Biochemist: The target is beta-phosphoglucomutase from Chloroflexota: MKYNALIFDMDGTLVHNMPIHNQAWQDTLAEAGVRIDKDEFNRATTGKKTHEILRLMLGPQLSDSDIAYWGERKEALYRERFACCREPLPGLLHLLEQAHSLGLPMAVASAAPPENISFILDELDLRRHFETVIGAHNVQNGKPDPEIFLKAAQTLGVEPAQCLVFEDALTGIEAARRAGMDAVMICTTIEAHEVAGQAHVLQAVPDFTHIDLPALLGQG

The starting design is an 88-residue minibinder: GFEEVLSQFSEEDLEKLEDMFDIMRKDEGYPEDYTLEDEVDAVESGEITAEDIAEYAKTLSPERKKQFNEYVELFFELRLKLREEAAQ

Where do they meet?

Structural biologist: The binder's fourth and fifth helices lie against the target's C-terminal region: a short helix bearing His193, the loop after it, and a strand with Gln203 and Ala204. These structures and binding effects, however plausible, are all computed rather than measured.

Biochemist: The binder's Glu73 rests on the target's Val205 and hydrogen-bonds to His210. Suppose isoleucine took its place. What would happen to binding?

Structural biologist: It is predicted to weaken. Isoleucine touches Pro206 instead, and its hydrocarbon side chain cannot replace the hydrogen bond, which may explain the loss.

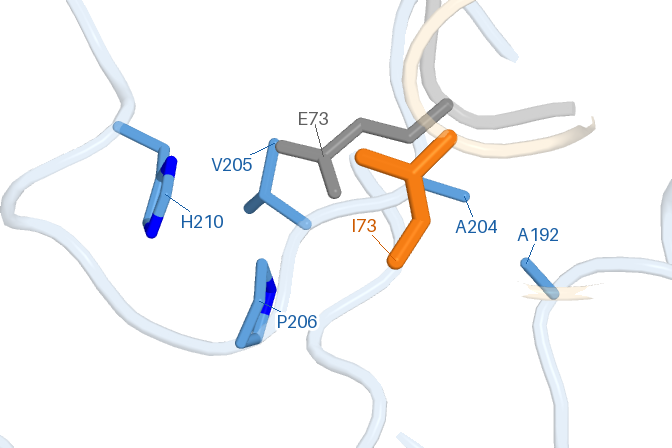
Isoleucine in place of Glu73 near the target's Val205, Pro206 and His210, with the old side chain gray, the new one orange and target residues blue. Throughout, dashed lines are the polar contacts of just the one model drawn; the text goes by what most predictions agree on, which may be fewer bonds.

Biochemist: The binder's Phe68 and Val72 both touch the target's His193, and Val72 also meets Ala192. Does methionine in place of Phe68, with isoleucine in place of Val72, reduce affinity?

Structural biologist: Yes, predicted affinity falls sharply, and no reliable bound arrangement emerges. The fit around His193 may be sensitive to shape, but neither substitution can be blamed alone.

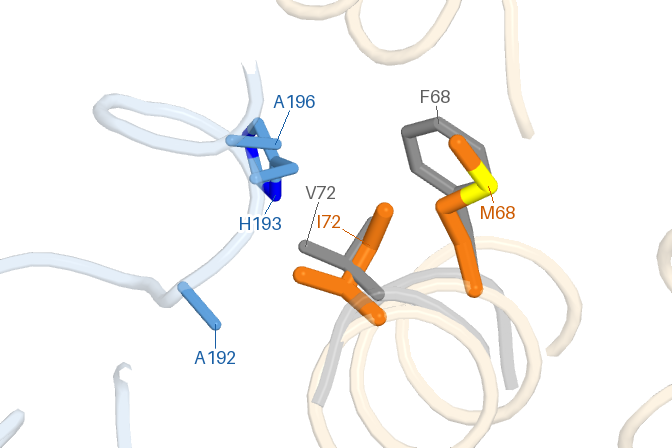
Methionine at 68 and isoleucine at 72, with the target's Ala192, His193 and Ala196.

Biochemist: The binder's Glu84 only grazes the target's Ala215. Does a candidate with proline there hold on more tightly?

Structural biologist: Seemingly not; its modelled grip loosens. Proline makes no lasting contact, and the binder's Arg79 loses its hydrogen bonds to the backbone of the target's Gln198 and Val201. Lacking a backbone NH, proline probably disturbs the helix they share.

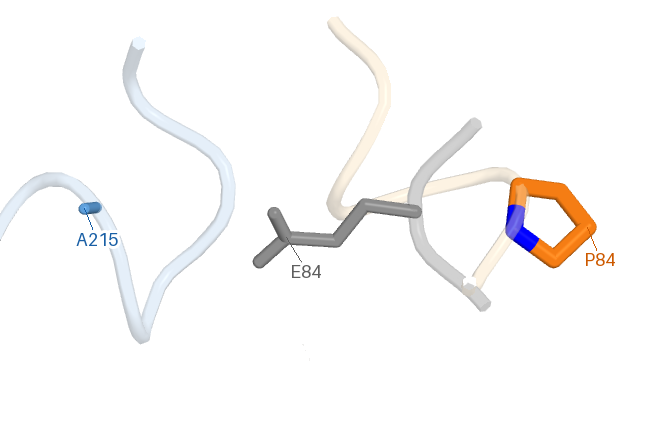
Proline in place of Glu84, with the target's Ala215.

Biochemist: The binder's Phe76 sits against the target's Val195, Ala196, Val201, Gln203 and Ala204. Suppose it became tyrosine, while aspartate replaced Glu73, the partner of Val205 and His210?

Structural biologist: Binding is expected to weaken greatly, with no convincing placement on the target. Tyrosine's hydroxyl may suit that largely nonpolar patch poorly, or the shorter aspartate may miss His210.

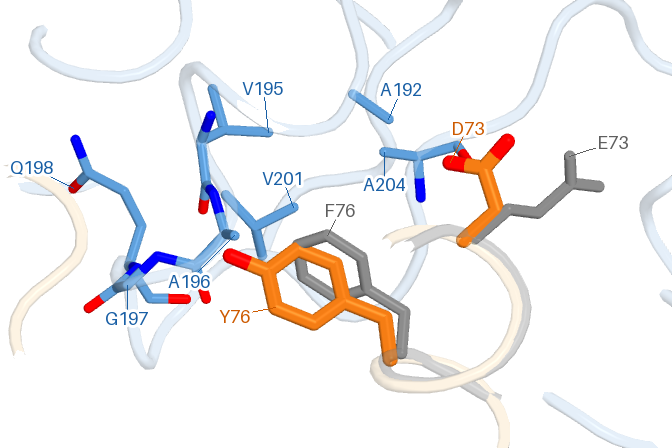
Tyrosine at 76 and aspartate at 73, overlaid on the earlier pose beside the target's Val195, Ala196, Val201 and Ala204.

Biochemist: Does glutamine in place of Phe76, alone on that same patch, reduce affinity?

Structural biologist: Yes, computed affinity drops steeply, and the binder finds no dependable position. Burying a polar amide among valines and alanines probably costs it bonds to water with little in return.

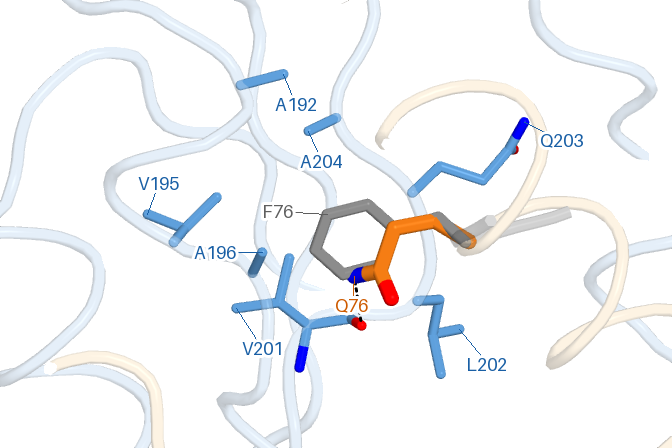
Glutamine in place of Phe76, with the target's Val195, Ala196, Val201 and Ala204.

Biochemist: The binder's Lys65 leans on the target's His193. Does the candidate with asparagine there hold on more tightly?

Structural biologist: Seemingly not; the predicted grip is far looser, and how it would dock is uncertain. Asparagine lacks both lysine's reach and its positive charge, which may be useful near the target's Glu191.

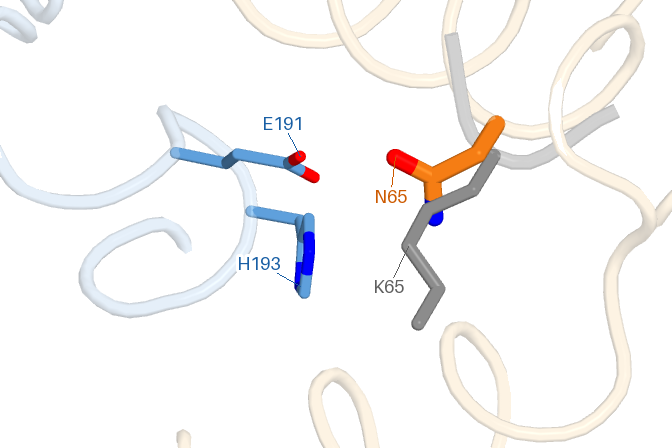
Asparagine in place of Lys65, with the target's Glu191 and His193.

Biochemist: Suppose methionine were introduced in place of Phe76, on the patch around the target's Val195 and Val201. What would happen?

Structural biologist: Binding is predicted to improve, making this the running best. Methionine keeps the ring's contacts except Val195, and the binder's Arg79 swaps its backbone bond from the target's Gln198 to Ala196. Nonpolar like phenylalanine but more flexible, methionine may settle in more comfortably.

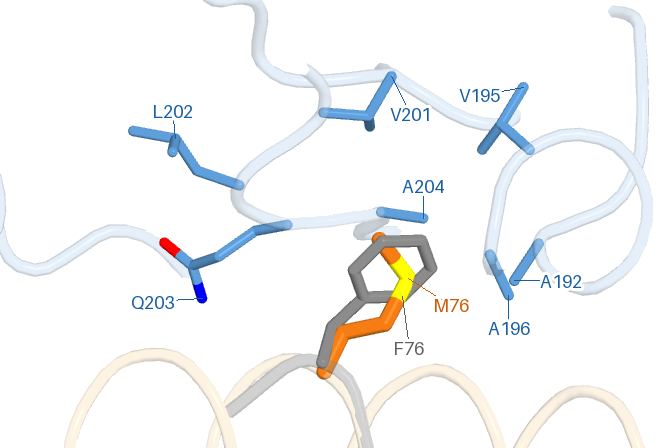
Methionine in place of Phe76, with the target's Val195, Ala196, Val201, Gln203 and Ala204.

Biochemist: In this running best, Glu73 touches the target's Pro206, while the binder's Glu28 has no regular partner on the target. Does methionine in place of Glu28, with isoleucine in place of Glu73, reduce affinity?

Structural biologist: Yes, predicted affinity decreases greatly. Ile73 still touches Pro206 and Met28 stays out of the interface, so the contacts offer no explanation. Isoleucine was unfavorable earlier too, but its share here is unknown.

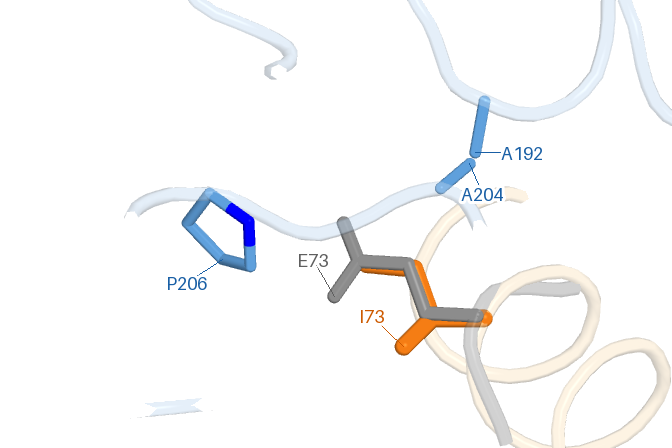
Isoleucine in place of Glu73, with the target's Ala192, Ala204 and Pro206.

Biochemist: Does a candidate with glutamate in place of Lys65, which lies against the target's His193, hold on more tightly?

Structural biologist: Seemingly not; its computed grip loosens greatly. Glutamate still reaches His193, but the binder's Asn69 loses a hydrogen bond to the backbone of the target's Ala192. Since asparagine also fared badly, positive charge near Glu191 may matter more than the touch itself.

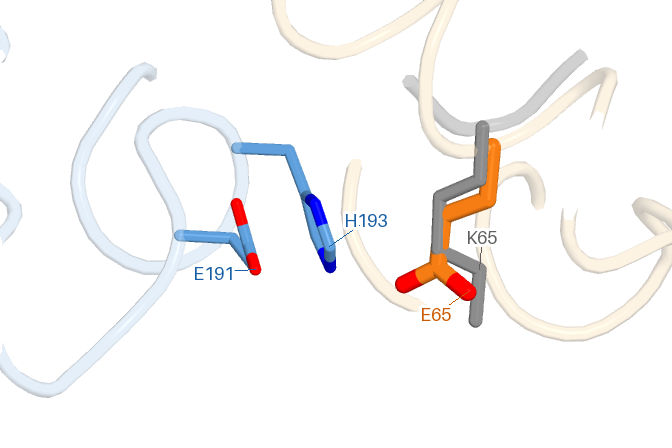
Glutamate in place of Lys65, with the target's Glu191 and His193.

Biochemist: The binder's Asp33 is in a loop with no stable target contact, and Glu84 now brushes the target's Ala215 and Leu216. Suppose glycine replaced Asp33 and glutamine replaced Glu84?

Structural biologist: Modelled binding improves, and both carry forward in the running best. Gly33 stays clear of the target, while Gln84 hydrogen-bonds to the backbone of Ala215 and Leu216. An amide can donate to backbone carbonyls where a carboxylate cannot. That is a plausible reason, though glycine may contribute too.

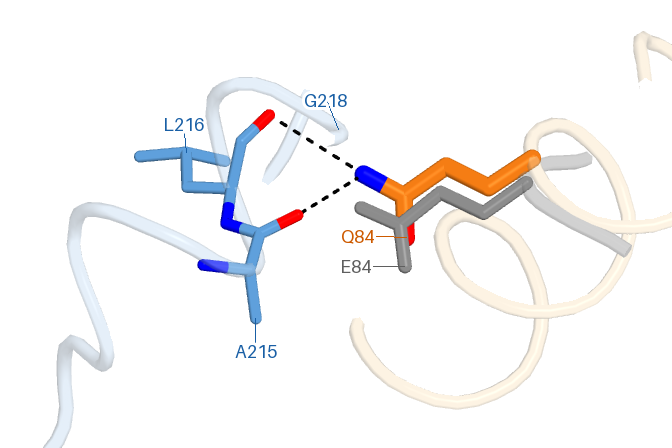
Glutamine in place of Glu84, with the target's Ala215, Leu216 and Gly218.

Biochemist: The binder's Ala57 and Phe68 both contact the target's His193. Does leucine in place of Ala57, with tryptophan in place of Phe68, reduce affinity?

Structural biologist: Yes, expected affinity plunges, leaving no trustworthy model of the complex. Both side chains grow, so together they may crowd out the histidine.

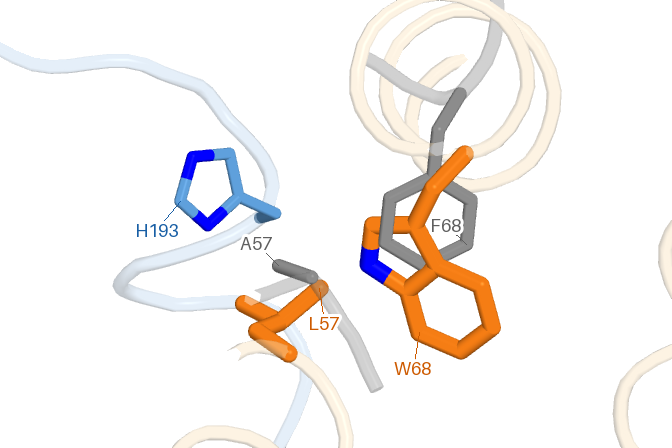
Leucine at 57 and tryptophan at 68, with the target's His193.

Biochemist: Does a candidate with only isoleucine in place of Ala57, beside that histidine, hold on more tightly?

Structural biologist: Seemingly not; the predicted hold is much weaker. Ile57 touches His193, but the binder's Ile53 and Lys65 no longer do, and Val72 picks up the target's Ala196. Extra bulk at 57 probably shifts how the histidine sits.

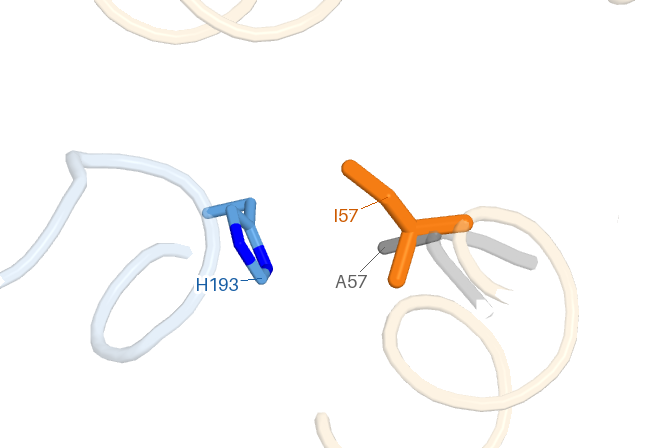
Isoleucine in place of Ala57, with the target's His193.

Biochemist: The binder's Glu77 just skims the target's Gln203. Suppose alanine took its place?

Structural biologist: Little change is predicted, and the running best stands. Alanine skims Gln203 too, suggesting that this peripheral side chain contributes little. The binder's Glu73 regains the target's Val205 and His210, without evident benefit.

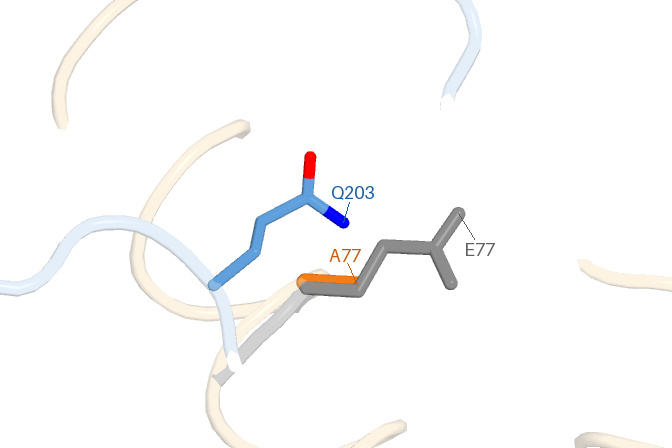
Alanine in place of Glu77, with the target's Gln203.

Biochemist: The binder's Phe68 meets the target's His193, and Arg79 bonds to the backbone of Ala196 and Val201. Does leucine in place of Phe68, with alanine in place of Arg79, reduce affinity?

Structural biologist: Yes, computed affinity decreases. Leucine keeps His193, but Ala79 falls short of the target. The binder's Met76 gives up Ala196, which Val72 gains, and Arg83 loses its backbone bond to the target's Ala199. Losing arginine's hold on the loop is a likely cause, though leucine's effect cannot be separated.

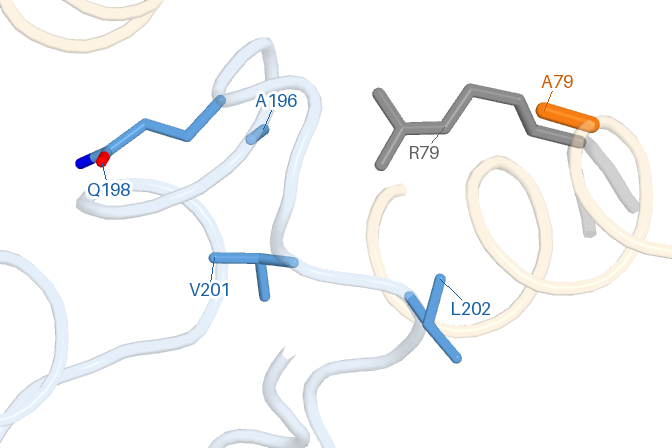
Alanine in place of Arg79, with the target's Ala196, Gln198, Val201 and Leu202.

Biochemist: The binder's Ala50 rests against the target's Gly197. Does the candidate with glutamine there hold on more tightly?

Structural biologist: Seemingly yes; the predicted grip tightens, and it becomes the running best. Gln50 hydrogen-bonds to the backbone of the target's His193, Glu194, Ala196 and Gly197, and nestles against Glu194, Val195 and Gly197. The binder's Met76 gains Val195 and Leu80 gains Leu202, while Lys65 leaves His193. The amide probably satisfies backbone groups exposed where the target's helix ends.

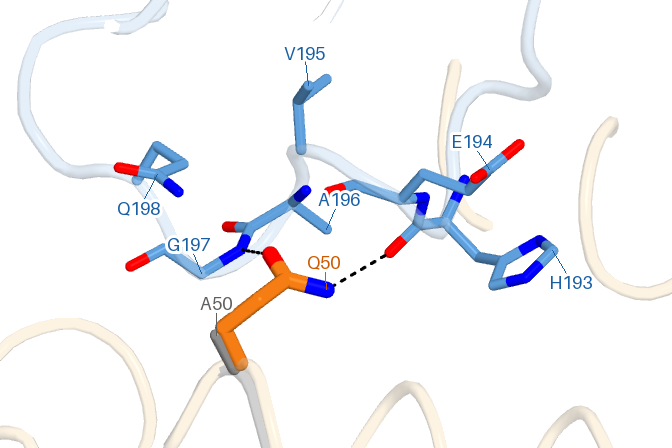
Glutamine in place of Ala50, with the target's His193 through Gln198.

Biochemist: Which design is best overall?

Structural biologist: That one, with Gly33, Gln50, Met76 and Gln84. It is predicted to bind far better than the start, with a confidently modelled interface: GFEEVLSQFSEEDLEKLEDMFDIMRKDEGYPEGYTLEDEVDAVESGEITQEDIAEYAKTLSPERKKQFNEYVELFMELRLKLRQEAAQ

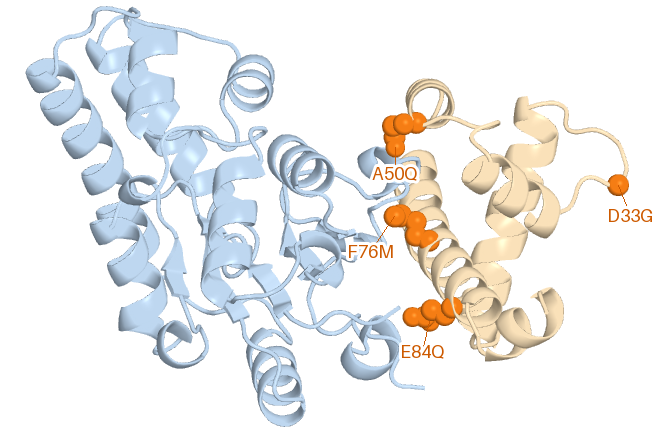
The final complex, with the target pale blue, the binder pale orange and side chains that differ from the start as orange spheres.

Biochemist: So what does this target want from a binder?

Structural biologist: The predictions favor a close fit around its His193, supplied by the binder's Ile53, small Ala57, Phe68 and Val72, with Asn69 hydrogen-bonding to the target's Glu191, Ala192 and His193. The patch around its Val195 and Val201 prefers a nonpolar side chain at binder position 76, methionine over phenylalanine, with Leu80 alongside. Its exposed backbone suits long hydrogen-bond donors: the binder's Gln50, Arg79, Arg83 and probably Gln84, which retains its bond to Ala215.

They also favor keeping Glu73 and Lys65, although the lysine's direct contact is gone in the final model. Position 77 tolerates alanine. The things to avoid are extra bulk at 57, a polar side chain at 76, asparagine or glutamate at 65, isoleucine at 73 and proline at 84.